Q: What surface of the target, ribosome-binding factor A, does this minibinder cover?

Target: MSRQHHNGGEPSQRMLRVAELVRQVMSELLARGDINDPILTSHVISVPQVRMSPDLKLATIYVMPLGGKDVKEVVQALESHKKYLRGEISQKINMKFAPEIRFRADEAFQQGARIDEILNSDKVKRDTAQPDDEADPSA

Starting binder: MESEEEKIIRKLLRKAYKILKENGLSEKDLKVFRLASRKIIRFVRKSAEKGMTEEEIEEIIEFVKLVLKNFLRTALSQQ

Modelled complex:
């Protein structure tokens, strides 16, 4: 007998941990470019967020293509490969009952004011630390 | 042959790499960041050959910031 245990609407630590693992795996798969699809290979795609359903049976994967163009086409292309992607996610997360996945555009999360502060760190204003802040060019 | 746009984005990606390393991102995920960085640079190189507007450059900068944000979350999960 299967039962869902869910106390209120709060995300559990398990929900958050699984969401973060799915996000990381999806980001890696898209960075490696193993999907031979002309829409997916012609776009640079970020995965800003994943949300798990409370019962851990559904992962909603939010995507943002570079430039914010062709978003519907990118989502559609990802959906057409969802069986393959679900399999890859399942193997890398090492879960026997992989969640279903769906893709959505990340339209609501375009604000990144805090990242500007990190990139413009105040340590540079101490006058002498500037020369090697861009450190290693070998990346 | 390196365009000014490519120089700007490459400098930003180098700074992001340094931030990620200093924040404890694993070597495996630093490699993933480098793969993503190469894709971004390839896109910029191709786009710069056609001529890029300042608006297009700003869109790429914002995308790099988003990528950095995502990898900072990964680094946090590794603590």

A: Its three helices cover the target helix running from Glu20 to Arg32, the stretch from Val44 to Pro48, the loop around Leu66, and the helix bearing Ile115 and Leu119, and they reach the tail at Pro137. Every structure and outcome here comes from computer prediction, with nothing measured in an experiment. Each candidate is compared with the parent sequence, the best binder up to that point.

Q: What happens with Arg14 to Ile, Leu68 to Met and Ser77 to Tyr together?

A: The combination is predicted to weaken binding and is dropped. Position 14 shifts from target Pro137 to Glu134 and Asp136, and Met68 keeps the contact with target Leu119. Tyr77 trades a hydrogen bond to target Gln24 for packing against Glu20 and Leu21. Binder Leu12 and Lys15 lose hold of target Leu119, which may contribute, but no single mutation can be blamed.

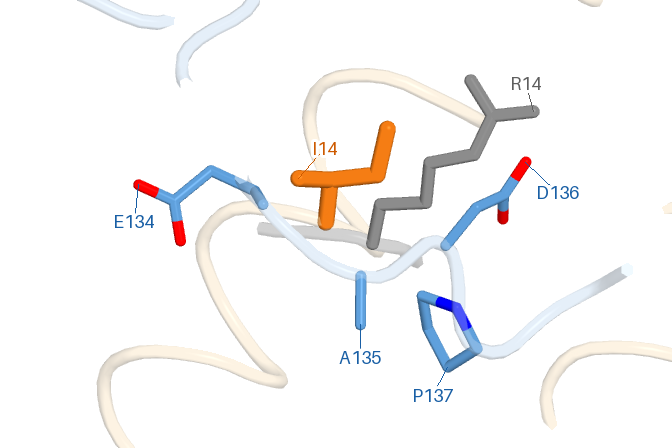
Arg14 to Ile, with the old side chain gray, the new one orange, and target residues Glu134 to Pro137 blue. Only one of the repeated predictions is pictured each time, with dashes for its possible hydrogen bonds; the discussion ignores those that don't recur across predictions.

Q: And Arg34 to Asp, Leu66 to Asn and Asn70 to Ile?

A: Predicted binding weakens sharply, and the binder cannot be placed reliably. In the parent, Arg34 has no stable partner, Leu66 rests against target Ser46, Pro48 and Met64, and Asn70 hydrogen bonds with target Arg23, Ser46 and Val47. A polar Asn66 may suit that largely nonpolar patch poorly, though the effects cannot be separated.

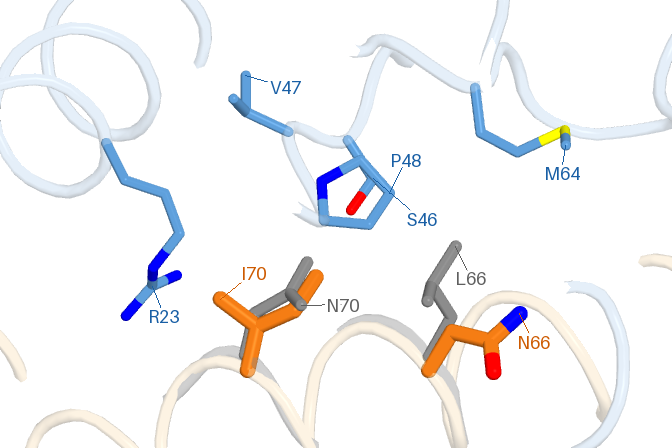
Asn70 to Ile and Leu66 to Asn, overlaid on the earlier pose near target Arg23, Ser46, Pro48 and Met64.

Q: What does Lys69 to Ala do?

A: It is predicted to strengthen binding, and this candidate becomes the parent sequence. Alanine still touches target Ile115, while binder Lys15 gains contact with target Val124 and binder Lys65 with target Gln111. A small, helix-friendly methyl group probably fits beside isoleucine more easily than a long, charged chain.

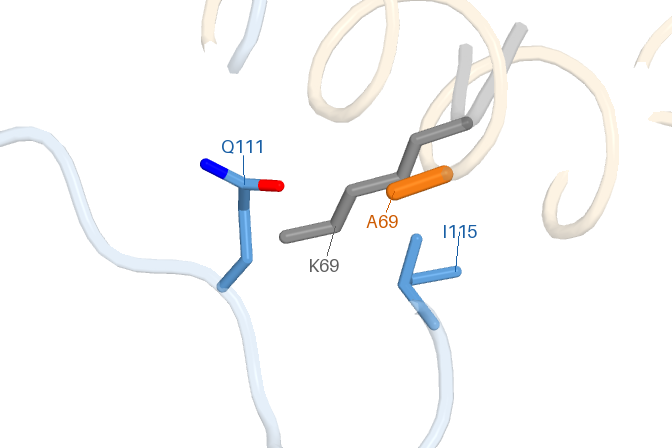
Lys69 to Ala beside target Gln111 and Ile115.

Q: How about Asn70 to Tyr?

A: The model predicts much weaker binding and finds no trustworthy arrangement, so asparagine stays. Asn70 hydrogen bonds to target Ser46 and, through its backbone, to target Arg23. An aromatic ring may be too bulky for that space.

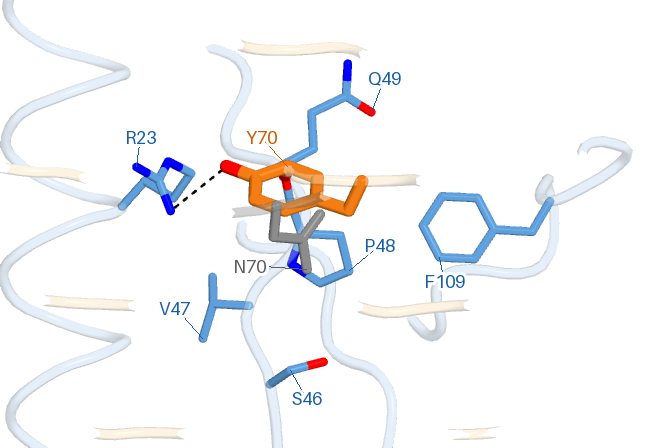
Asn70 to Tyr among target Arg23, Ser46, Pro48 and Phe109.

Q: What follows from Lys28 to Thr?

A: Binding is predicted to weaken greatly, with the binder's position left uncertain. In this parent, Lys28 forms a salt bridge with target Glu28. Losing it may matter in this setting, or the branched threonine may disturb the second helix. The mutation is discarded.

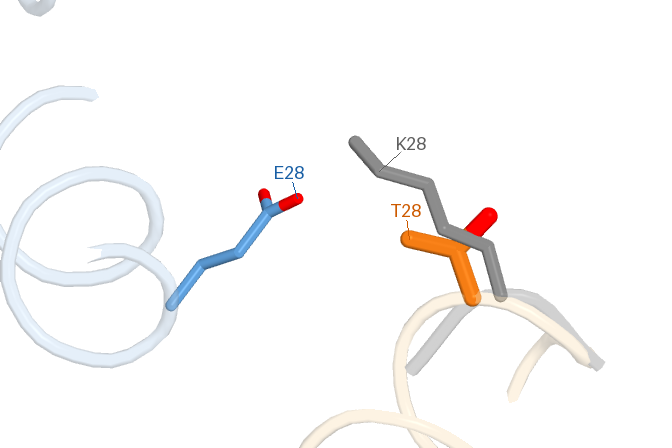
Lys28 to Thr, overlaid on the earlier pose beside target Glu28.

Q: And Val32 to Ala?

A: This too is predicted to weaken binding severely, yielding no dependable complex. Val32 lies against target Glu28, and alanine is probably too short to supply that packing. Valine is retained.

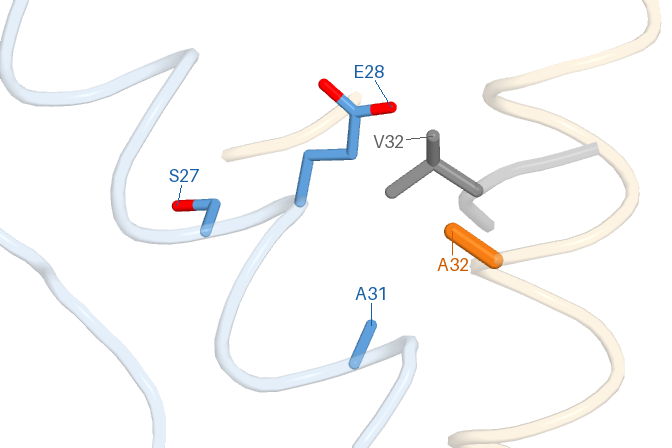
Val32 to Ala near target Ser27, Glu28 and Ala31.

Q: How does Arg73 to Leu fare?

A: It is rejected, with a large predicted weakening of binding. Despite their like charges, Arg73 lies against target Arg23, and it hydrogen bonds to the backbone of target Pro48. Leucine only grazes them, and the hydrogen bonds from binder Asn70 to target Ser46 and binder Ser77 to target Gln24 vanish. Arginine's reach and bonding appear to outweigh the repulsion.

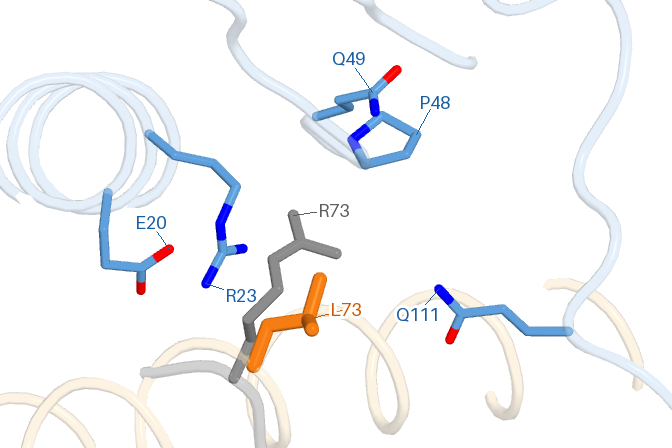
Arg73 to Leu among target Glu20, Arg23, Pro48 and Gln111.

Q: What about Glu62 to Gln?

A: Predicted binding is essentially unchanged, so the parent stands. Glutamine keeps the contact with target Phe109 but gives up the hydrogen bonds to target Gln111. Binder Tyr17 gains target Ala135, while binder Phe63 loses target Pro65. Either these changes balance or those bonds count for little.

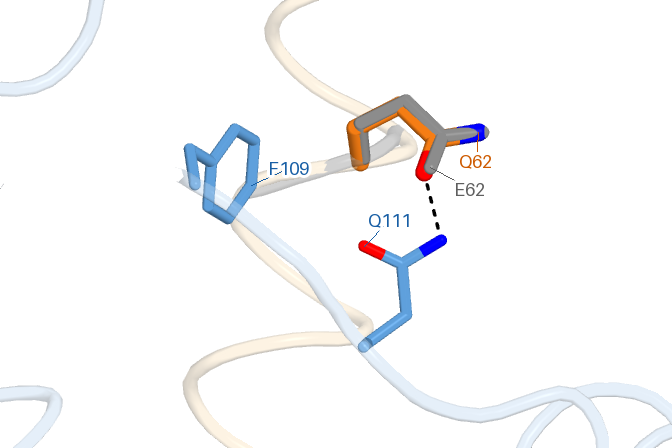
Glu62 to Gln beside target Phe109 and Gln111.

Q: And Lys18 to His?

A: It makes no clear difference to predicted binding and is not adopted. The salt bridge to target Asp127 goes, but histidine still touches that residue and adds target Thr128. The charge pair seems dispensable.

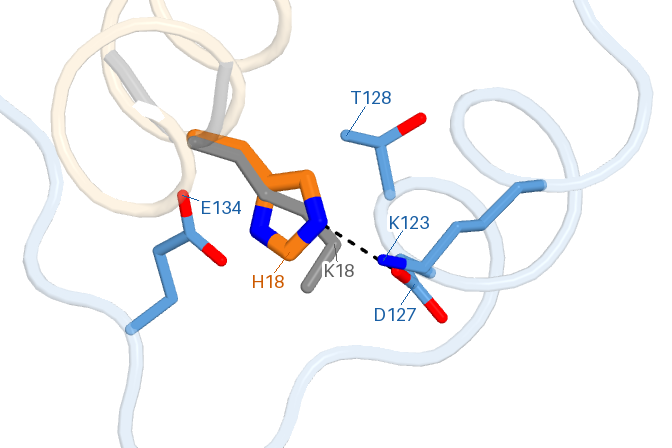
Lys18 to His near target Asp127 and Thr128.

Q: What is the effect of Lys39 to Ile?

A: A steep weakening of binding is predicted, with no reliable docking, so lysine remains. Lys39 runs alongside target Ala31 and Val44 and hydrogen bonds to the backbone of target Leu30. Isoleucine is nonpolar like the lysine stem, but lacks its length and amino tip, which probably explains the loss.

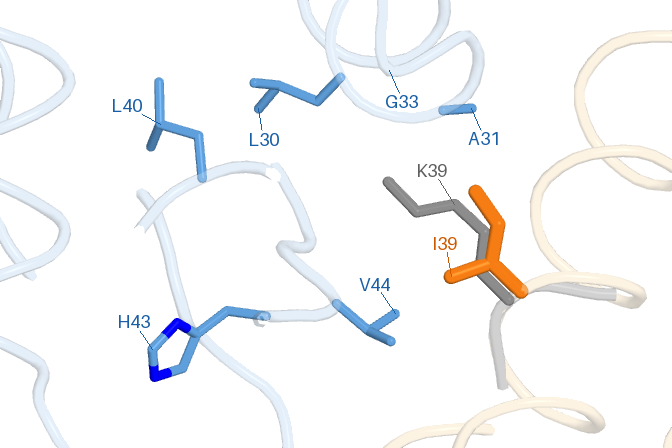
Lys39 to Ile among target Leu30, Ala31 and Val44.

Q: And Ala36 to Thr?

A: This is predicted to strengthen binding greatly, giving a new parent sequence. Both side chains merely brush target Ala31, so direct contact does not explain it. Binder Lys39 gains a hydrogen bond to the backbone of target Ala31, while binder Lys31 moves near the like-charged target Arg32. The second helix may be settling a little differently.

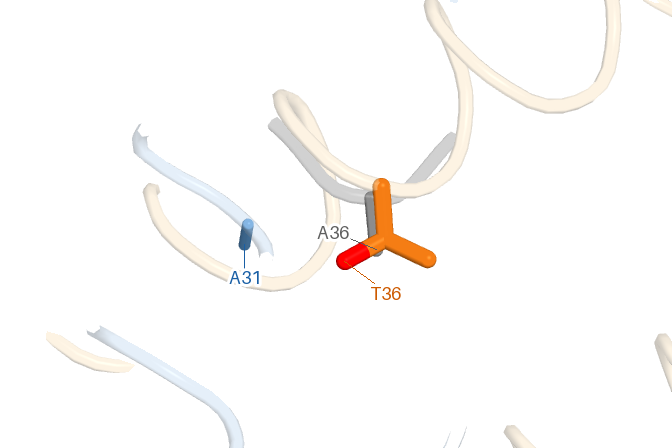
Ala36 to Thr beside target Ala31.

Q: What comes of Arg38 to Tyr?

A: Predicted binding becomes far weaker, and the candidate is set aside. Arg38 touches target Ser138 and hydrogen bonds to the backbone of the terminal Ala139, whereas tyrosine makes no lasting contact. Binder Arg10 and Arg14 also lose target Asp136, suggesting that Arg38 helps hold the acidic tail in place.

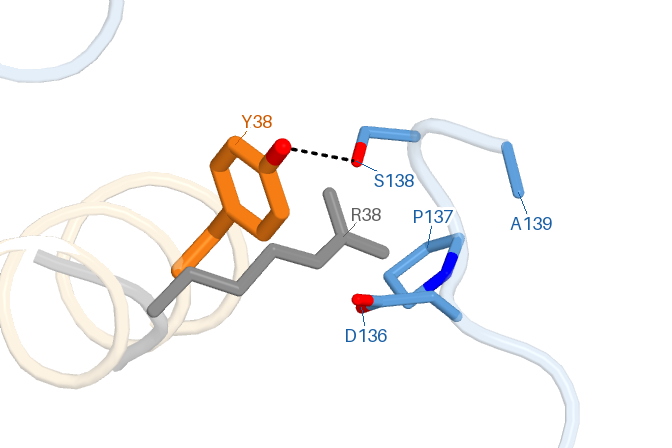
Arg38 to Tyr beside target residues Asp136 to Ala139.

Q: How about Leu13 to Ile?

A: Predicted binding holds about level, and leucine stays. Isoleucine nestles against target Pro137 and Ser138, where leucine only skims Pro137, but the extra contact brings no evident benefit.

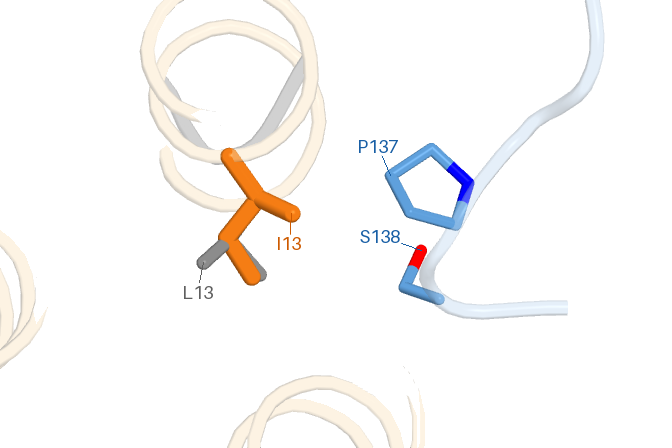
Leu13 to Ile near target Pro137 and Ser138.

Q: What happens with Phe43 to Tyr, Ile60 to Thr and Asn70 to Ile?

A: Together they are predicted to strengthen binding, and all three enter the parent sequence. Tyr43 keeps the contact with target Leu66, while Thr60 mostly relinquishes it. Ile70 exchanges hydrogen bonds with target Arg23 and Ser46 for nonpolar packing against Pro48. Binder Thr74 gains a hydrogen bond to target Glu20, and binder Lys39 loses its bond to target Ala31.

Credit cannot be divided. Still, Ile70 is tolerated here, which points toward Asp34 or Asn66 in the earlier combination, although the parent has since changed.

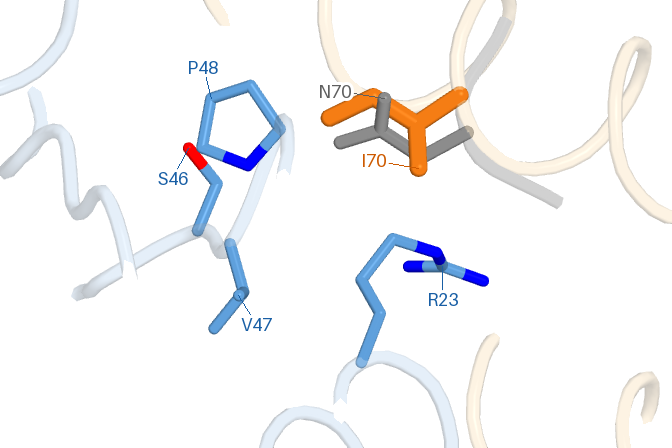
Asn70 to Ile among target Arg23, Ser46, Val47 and Pro48.

Q: And Ile40 to Phe, Phe63 to Val and Lys65 to Gly?

A: The set is predicted to weaken binding substantially and is discarded. Phe40 makes fuller contact with target Val44, but Val63 keeps only target Leu66, losing Val44, Ser46 and Pro65. Gly65 gives up a salt bridge to target Asp116 and most of the packing against Ile115 and Leu119. The binder shifts, and its Leu12 and Ile19 leave target Leu119. Shrinking two well-connected side chains is a plausible cause, though neither is isolated.

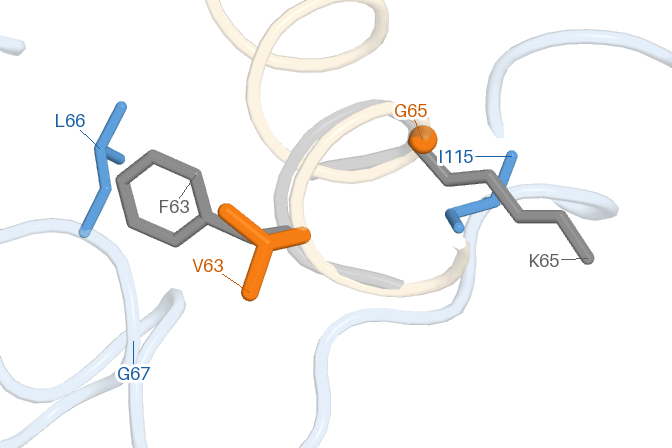
Phe63 to Val and Lys65 to Gly near target Leu66, Gly67 and Ile115, with the old binder overlaid on the new pose.

Q: What about Lys15 to Gln, Lys18 to Pro and Phe63 to Ile?

A: Much weaker binding is predicted, with no credible placement, so the parent is kept. In it, Lys15 hydrogen bonds to the backbone of target Leu119, Lys18 now pairs with target Asp122, and Phe63 spans target Val44, Ser46, Pro65 and Leu66. Proline could break the first helix, and isoleucine covers less surface than phenylalanine. Any of the three may contribute.

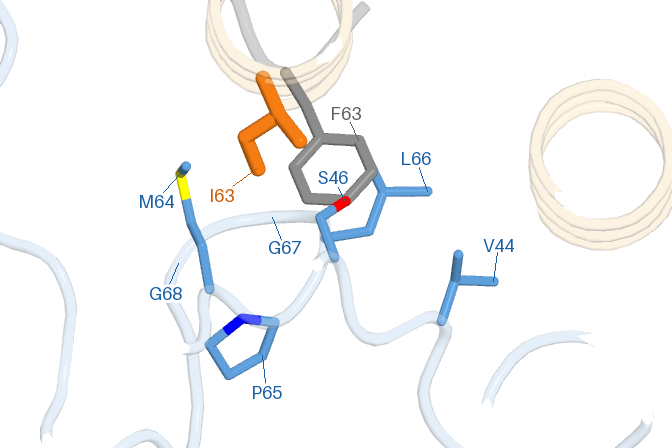
Phe63 to Ile near target Val44, Ser46, Pro65 and Leu66.

Q: How does Ser77 to Met fare?

A: The prediction for binding hardly moves, and serine is retained. Ser77 has no consistent partner in this parent. Methionine reaches target Glu20, but a nonpolar chain beside an acidic residue apparently offers little.

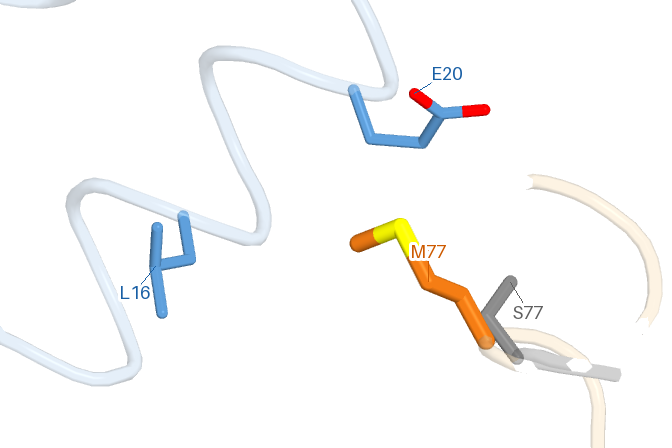
Ser77 to Met near target Leu16 and Glu20.

Q: And Lys31 to Glu?

A: Binding is predicted to stay much the same, so the parent is unchanged. The mutation removes a positive charge near target Arg32, but glutamate scarcely reaches the arginine and forms no salt bridge. That repulsion probably costs little.

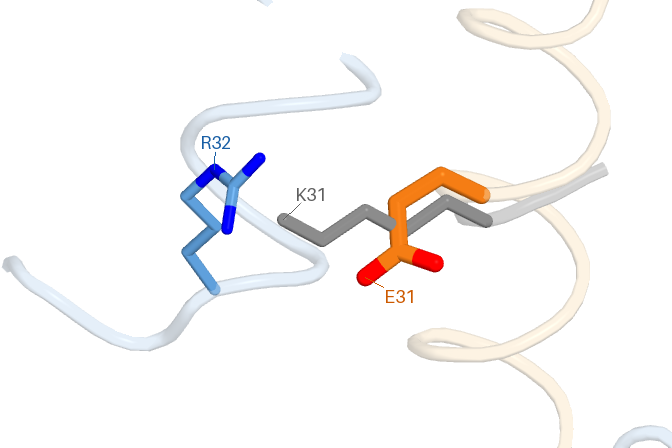
Lys31 to Glu beside target Arg32.

Q: What do Glu22 to Tyr, Lys28 to Ala and Lys31 to Glu do together?

A: They leave predicted binding roughly where it is and are not carried forward. Glu22 has no regular partner, and Tyr22 only brushes target Asp127, as Glu31 does target Arg32. Ala28 makes no stable contact, but Lys28 is already only marginally touching target Glu28 in this parent. The earlier result with threonine may therefore reflect that parent or threonine itself, rather than a general need for lysine.

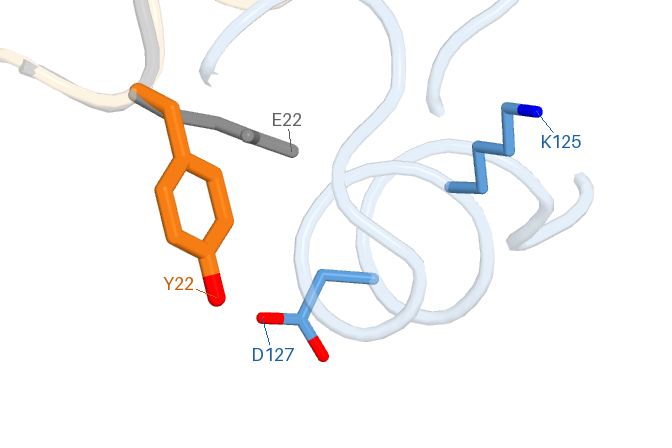
Glu22 to Tyr near target Lys125 and Asp127.

Q: Which design comes out best overall?

A: The one carrying Ala36 to Thr, Phe43 to Tyr, Ile60 to Thr, Lys69 to Ala and Asn70 to Ile. It is predicted to bind far more strongly than the starting binder, with a confidently modelled interface.

Final binder: MESEEEKIIRKLLRKAYKILKENGLSEKDLKVFRLTSRKIIRYVRKSAEKGMTEEEIEETIEFVKLVLAIFLRTALSQQ

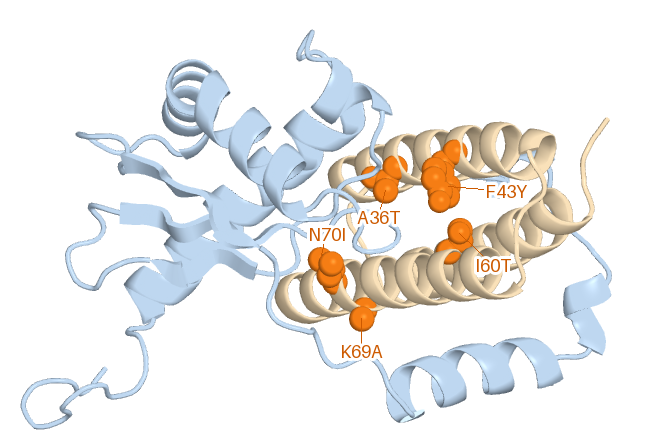
The final complex, with the target pale blue, the binder pale orange, and side chains that differ from the start as orange spheres.

Q: What does this target want from a binder?

A: The predictions favor long, basic side chains that reach the target's backbone: Lys39 to target Leu30, Arg73 to target Pro48 and Arg38 to target Ala139. They also favor Val32 against target Glu28, a small Ala69 against target Ile115, and Thr36, whose benefit the contacts leave largely unexplained. Position 70 accepts asparagine or, in combination, isoleucine against target Pro48.

Evidence from combined mutations, which is less certain, supports an aromatic Phe63 across target Val44 and Leu66, a nonpolar binder Leu66 against target Met64, and Lys65 spanning target Ile115, Asp116 and Leu119. Binder Leu12, Lys15, Ile19 and Leu68 also gather around target Leu119. Positions 13, 18, 31, 62 and 77 each tolerate a substitution without predicted gain.

The predictions argue against replacing the basic anchors with nonpolar or aromatic residues, shrinking Val32, or placing tyrosine at 70 or threonine at 28. Glycine and proline within the helices also deserve caution, though each appears only alongside other mutations.